# Editing a nanobody against Paratox

The starting design was a 126-residue nanobody that sat against the strands of Paratox, holding on mainly through CDR2 and the framework just after it. All structures and outcomes here were computed, and none was tested at the bench.

Paratox sequence: MHKMKKFVQKNVKIIDIDNDEWQGRVIGLDYAINNDTEYDELILKPSEQRNGVVSFFENEIKSIEVI

Starting nanobody: QVQLVESGGGLVQAGDSLRLSCAASGRTDDIGYMAWFRQAPGKEREFVAAIKWSTGRTYYADSVRGRFTISKDNAKNTVNLRMNSLKSEDTAIYYCAAVLPGVPTNAFDLNSYAYWGQGTQVTVSS

Folding the sequences together gives this model.
């Protein structure tokens, strides 16, 4: 999770493990220890979606970069 | 063909929790996405939450994030929606939806989903 904190409040491009591309703003993190989950989660507000967010588990992210 | 059956709806008080379930049957060897939509009287059916079956990735409407949790049970081909901190504006018929893998899918878009259940009523009183 520490390595994803630098992306919070940044606009990013994510390539997921299915090679799908996502662009949007990282609005927060949900830590695994606080949510009783196996992996920390990155919460993305997609640029092309007016309503809704996507929660990516850390292990689903193949690459992430600030844009 | 896939059949979807929702359960768990009911009448609750504001602030309460409720858990919906949707069981998929028929040709359920392959599920791409399963989702919950809801429709309040006089309104259009709106997205609530979705899960991508292969990865477990979750999607939420802004209005429910932090309050609702979607999860899946692979062994039973079942998706659940745990609804915490319910509000009167959550009152609606909740529909389960599904689409097979390999279909181009926007998880947020009701038009991506090919299979629908009959719905279960959730009523939240103040």
């Amino acid at each position: 999770m520490h390595k994803m904190k630098k992306f919070v409040q940044k606009n990013v491009k994510i390539i997921d493990i299915d090679n799908d591309e996502w662009q949007g703003r990282v609005i927060g993190l949900d830590y695994a220890i606080n949510n009783d989950t196996e992996y920390d989660e990155l919460i993305l507000k997609p640029s092309e979606q007016r309503n809704g967010v996507v929660s990516f588990f850390e292990n689903e992210i193949k690459s992430i970069e600030v844009i | 063909q896939v059949q979807l059956v929702e359960s768990g709806g009911g009448l609750v008080q504001a602030g309460d929790s409720l858990r919906l379930s949707c069981a998929a049957s028929g040709r359920t060897d392959d599920i791409g996405y399963m989702a919950w939509f809801r429709q309040a009287p006089g309104k259009e059916r709106e997205f609530v939450a979705a899960i991508k079956w292969s990865t477990g990735r979750t999607y939420y409407a802004d209005s429910v994030r932090g309050r609702f949790t979607i999860s899946k049970d692979n062994a039973k081909n079942t998706v659940n929606l745990r609804m915490n901190s319910l509000k009167s504006e959550d009152t609606a018929i909740y529909y389960c939806a599904a689409v097979l893998p390999g279909v181009p899918t926007n998880a947020f878009d009701l038009n991506s989903y090919a299979y629908w259940g009959q719905g279960t009523q959730v009523t939240v009183s103040s």

Numbering runs sequentially along each chain, without an antibody scheme. Binder T58 and Y60 paired backbone to backbone with target S55 and V53, like a neighbouring strand. On the acidic side of the site, binder K52 formed salt bridges with target D18 and D20, and binder R57 with D16 and E60. Binder Y59 lay against target W22 and V54, while CDR3 contributed F108, beside the target's Q49 to V54 stretch. In the framework, D62 paired with target K45, and R65 rested on I27 and V53.

## F108Y

With F108Y, the binder ranked far below the running best in predicted binding. The phenylalanine had rested against target Q49, G52, V53 and V54, but the tyrosine mutant could not be placed reliably. Perhaps a hydroxyl fixed at the tip of a rigid ring found no room there.

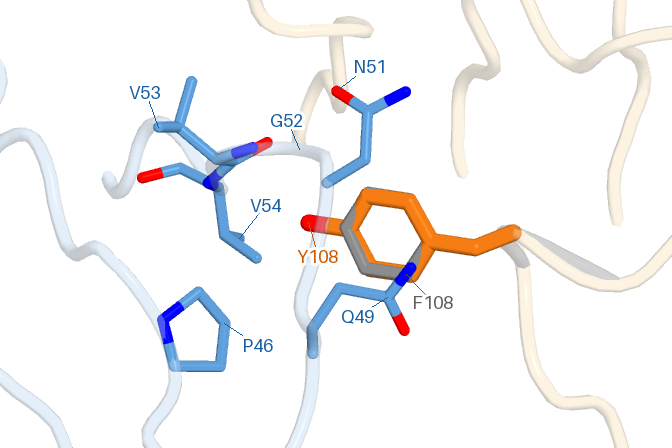
F108Y near target Q49, G52, V53 and V54, with the mutant laid onto the earlier pose, the old side chain gray, the new one orange and target residues blue. In every panel, a dashed line is a polar contact in that particular model; the text counts only contacts that most of the models share.

## Y59V

Versus the running best, the Y59V mutant was predicted to be a far weaker binder. This CDR2 tyrosine had covered target W22 and V54, and no dependable complex emerged with valine. Valine is hydrophobic too, but probably too short to replace the ring.

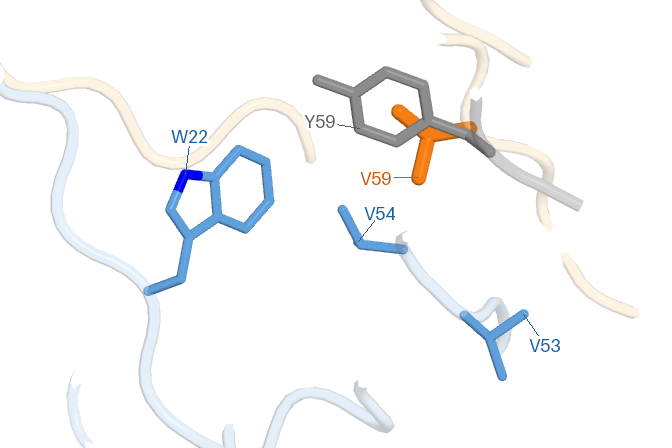
Y59V beside target W22, V53 and V54.

## T58K, N111G and Y113F

The mutant combining T58K, N111G and Y113F showed greatly reduced binding in the prediction. Its position on the target became uncertain. Only T58 had made a steady contact, through its backbone to target S55. The two CDR3 edits could have altered their loop's shape, so the loss could not be assigned to any one edit.

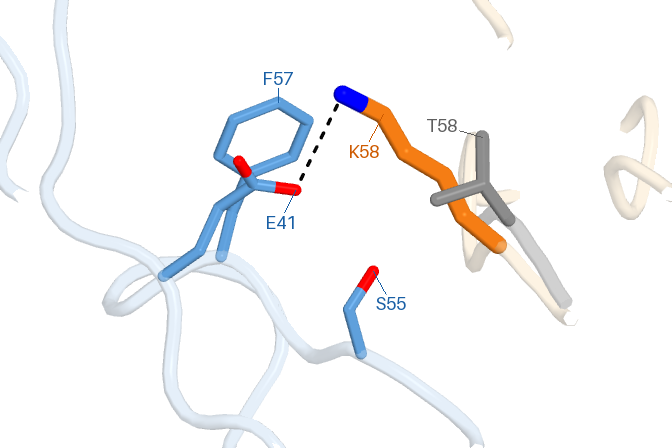
T58K beside target E41, S55 and F57.

## K52R, Y59N and F108L

The predicted effect of K52R, Y59N and F108L was much weaker binding. No clear binding mode survived. Arginine kept the charge that had faced target D18 and D20, but the other edits removed the rings lying against target V54 and its neighbours, a plausible cost.

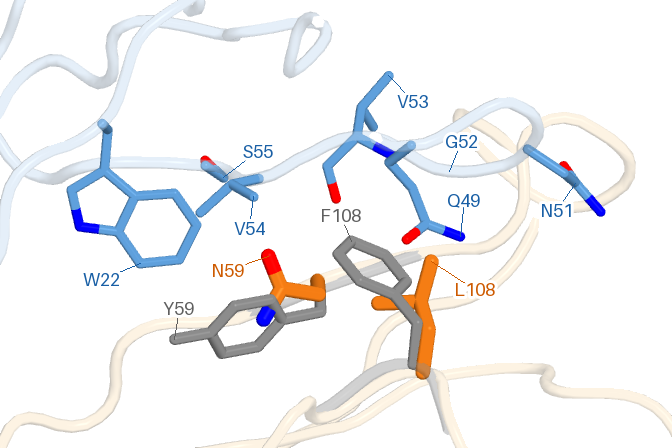
F108L and Y59N, laid onto the earlier pose, near target W22, Q49, V53 and V54.

## K52R, R57H and Y59R

With K52R, R57H and Y59R, the binder fell far below the running best in expected binding. The complex was again poorly defined. Histidine, shorter and mostly neutral, seemed unlikely to keep R57's salt bridges to target D16 and E60, and Y59R put a charge against target W22 and V54. Any of the edits could have contributed.

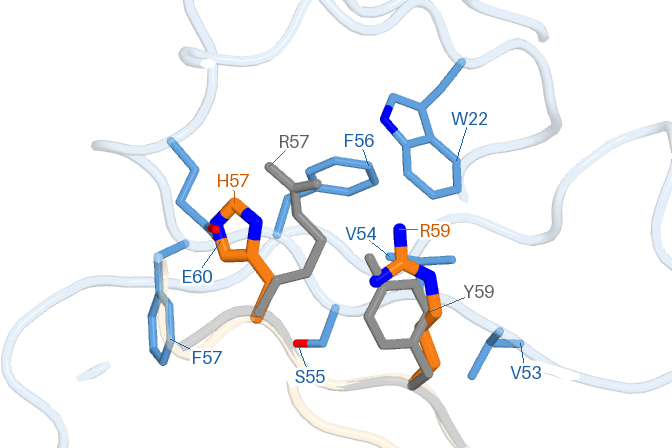
R57H and Y59R, laid onto the earlier pose, near target W22, V54, F56 and E60.

## L110E

Versus the running best, the L110E mutant was predicted to be about as good a binder. Neither side chain at this CDR3 position touched the target steadily, which probably explained the tolerance for a new charge. The edit was not kept.

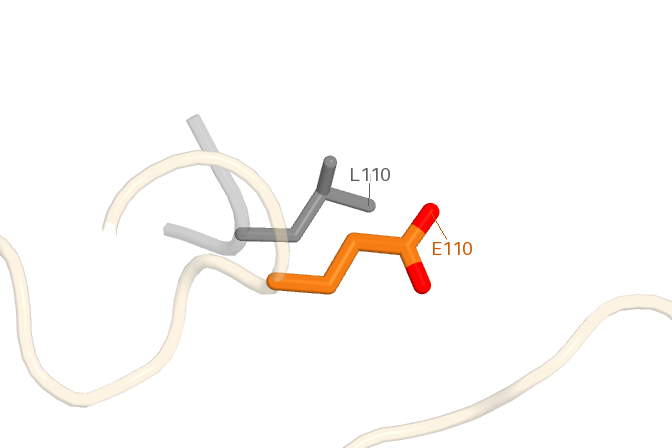
L110E, with no target residue close enough to be drawn.

## T58S

The T58S mutant showed improved computed binding and became the running best. Serine kept the same backbone hydrogen bond to target S55. It lacks threonine's methyl group, but the contacts did not reveal why that helped.

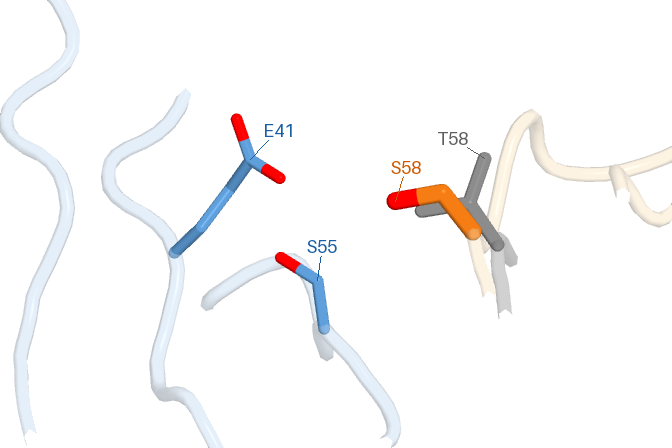
T58S beside target E41 and S55.

## G56N, S58R and F108K

The modelled effect of G56N, S58R and F108K was stronger binding, and all three were carried forward. Binder G56 had only grazed target F57, whereas asparagine hydrogen-bonded to E60. R58 kept the backbone pairing, lay along target S55 and F57, and added salt bridges to E41 and E60. In CDR3, K108 traded the ring's contacts for hydrogen bonds to target Q49 and the N51 backbone.

Nearby, binder R57 gained contact with target W22 and the S55 backbone, while binder K52 lost its bridge to D18 and binder T55 its hydrogen bond to E60. Better complementing the target's glutamates was an attractive explanation, though no edit was isolated.

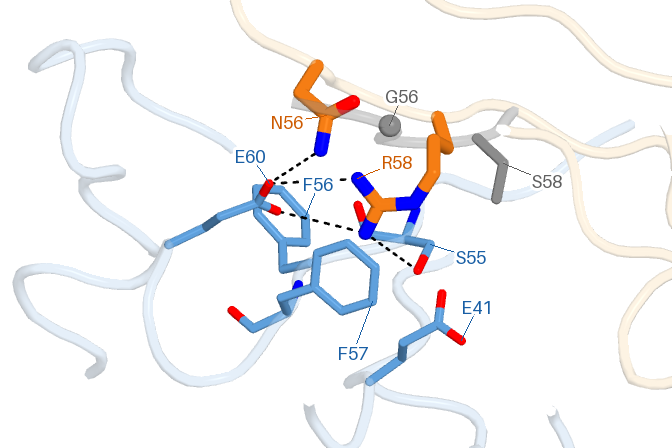
S58R and G56N beside target E41, S55, F57 and E60.

## D29L, T55S and K108R

With D29L, T55S and K108R, the binder ranked above the running best in predicted binding and replaced it. R108 kept the hydrogen bond to target Q49, lay against Q49 and G52, and bonded to the backbone of V53 instead of N51. Binder S55 touched target D18 as threonine had, and CDR1 position 29 made no steady contact before or after.

Binder K52 now bridged both target D18 and D20, and binder S54 hydrogen-bonded to D18, although framework residues Y60 and R65 shed some contacts. The gain may have come from either end of the interface.

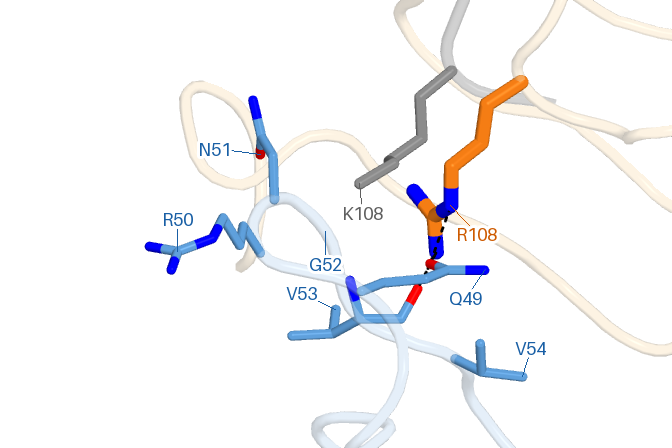
K108R beside target Q49, N51, G52 and V53.

## N56K

Versus the running best, the N56K mutant was expected to be a far weaker binder. Asparagine had hydrogen-bonded to target E60, and lysine might seem a natural partner for that acid, yet the nanobody no longer settled in a definite place. With binder R57 and R58 already engaging E60, another long cation may have crowded the site.

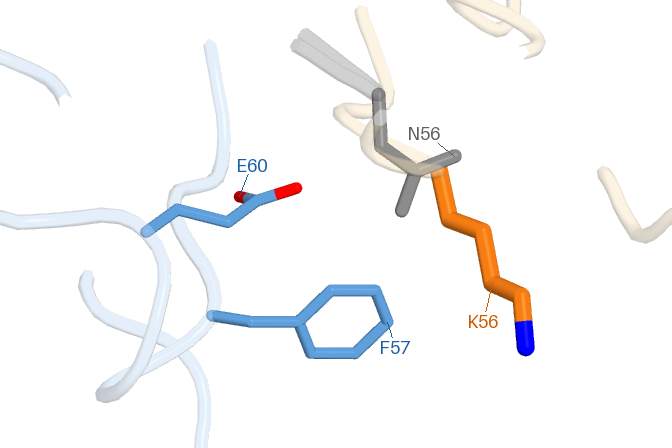
N56K beside target F57 and E60.

## S55T, N56D and R58E

The mutant carrying S55T, N56D and R58E showed sharply reduced binding in the model. No trustworthy arrangement was found. Threonine, near target D18, had been tolerated before. The other edits put acids where the binder had met target E41 and E60, making repulsion a likely explanation.

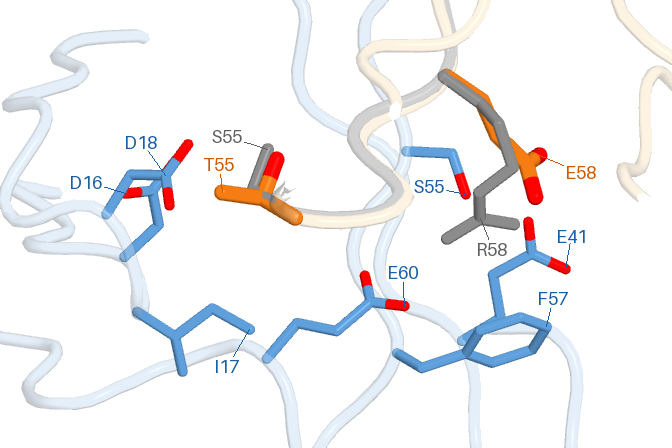
R58E and S55T, laid onto the earlier pose, near target D18, E41 and E60.

## N56G, R58K and R108F

The predicted effect of N56G, R58K and R108F was weaker binding. Glycine gave up the hydrogen bond to target E60. K58 kept the backbone pairing and the bridge to target E41, but not the one to E60. F108 recovered its original contacts without arginine's hydrogen bonds. The binder's hold on target D18 and D20 also loosened, so the decline probably reflected several lost polar contacts.

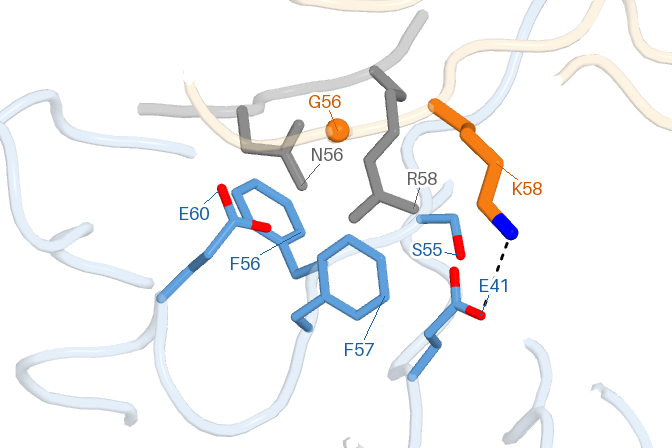
R58K and N56G beside target E41, S55, F57 and E60.

## R57Q

With R57Q, the binder ranked far below the running best in computed binding. Arginine had bridged target D16 and E60, bonded to the S55 backbone and lain against W22, V54 and F56. Glutamine retained only the F56 contact, and binder R58 and R108 also lost some packing. The site appeared to need both arginine's charge and its reach.

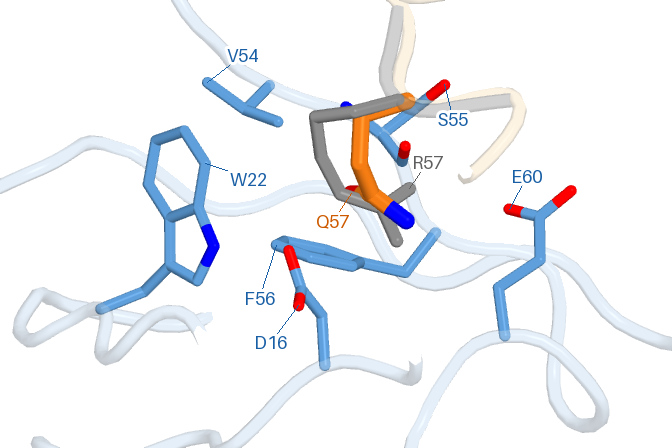
R57Q among target D16, W22, F56 and E60.

## S54Q, Y59R and R108L

Versus the running best, the mutant with S54Q, Y59R and R108L was predicted to bind far more weakly. Its placement was unreliable. The edits replaced the serine bonded to target D18, the ring over W22 and V54, and the arginine bonded to Q49 and V53. Losing Y59 had been costly before, but its share here was unknown.

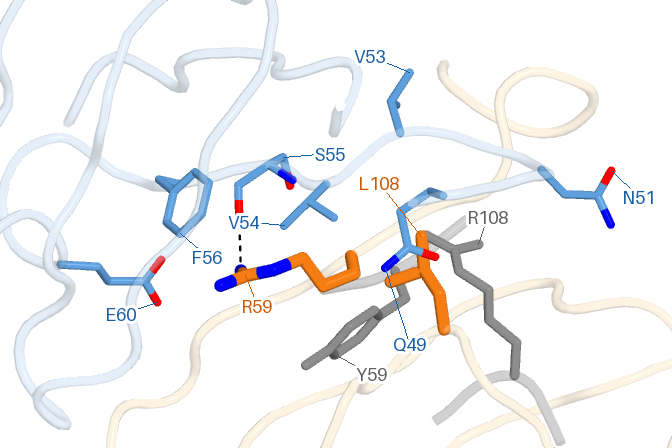
R108L and Y59R near target Q49, V53 and V54.

## R58K

The R58K mutant showed greatly reduced predicted binding. It gave no well-defined complex despite keeping the charge. Lysine may be unable to span target E41 and E60 as arginine's broad guanidinium did. Still, K58 had held a pose alongside G56 and F108, and the contacts did not explain why it fared worse alone.

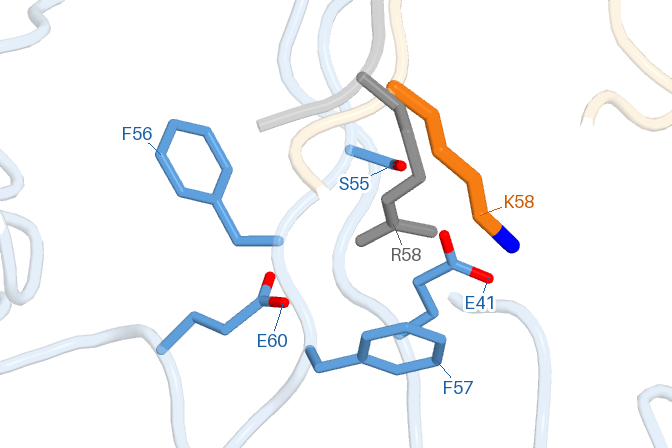
R58K beside target E41, S55, F57 and E60.

## K52V, R57F and R58S

The expected effect of K52V, R57F and R58S was much weaker binding. The nanobody found no convincing seat. Serine had worked at position 58 earlier, but together these edits removed the cations facing target D16, D18, D20, E41 and E60, which probably left that acidic surface without partners.

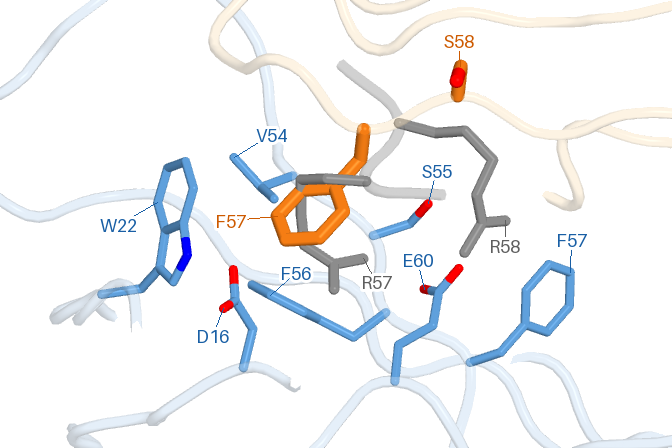
R57F and R58S near target D16, W22, F56 and E60.

## What Paratox wants from a binder

The best design overall carried D29L, T55S, G56N, T58R and F108R relative to the start. It was predicted to bind far better than the starting nanobody, with a confidently modelled interface.

Final nanobody: QVQLVESGGGLVQAGDSLRLSCAASGRTLDIGYMAWFRQAPGKEREFVAAIKWSSNRRYYADSVRGRFTISKDNAKNTVNLRMNSLKSEDTAIYYCAAVLPGVPTNARDLNSYAYWGQGTQVTVSS

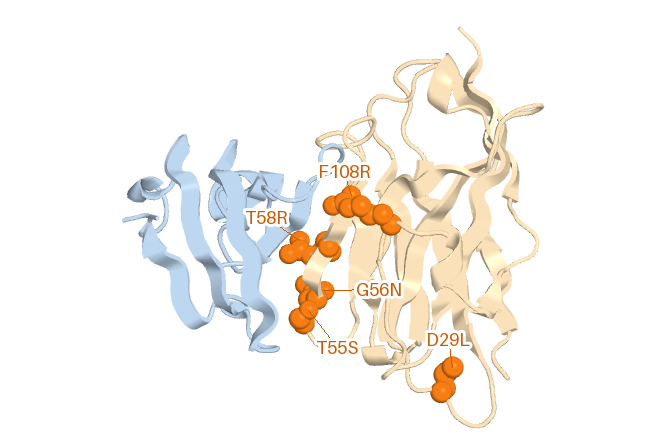
The whole final complex, with Paratox pale blue, the binder pale orange and side chains that differ from the start as orange spheres.

The predictions favored a CDR2 that paired with the target's strand and set positive side chains against its acids. Binder R57, facing target D16 and E60, and R58, facing E41 and E60, had direct support from single edits. K52 served target D18 and D20, though it was never changed alone. Compact, neutral polar residues suited binder positions 54 to 56, with asparagine at 56 meeting target E60.

Beside these charges, the models favored the Y59 ring over target W22 and V54. At binder position 108, phenylalanine was workable, but the best design used arginine to hydrogen-bond to target Q49 and V53. Framework residues Y60, D62 and R65 completed the interface and were never varied.

The predictions argued against shortening or neutralizing R57, swapping R58 for lysine, and placing lysine at 56, valine at 59 or tyrosine at 108. Acids facing target E41 and E60 also looked unfavorable, though they were tried only in combination. Charge alone was not enough, and the shape and position of the side chain carrying it appeared to matter too.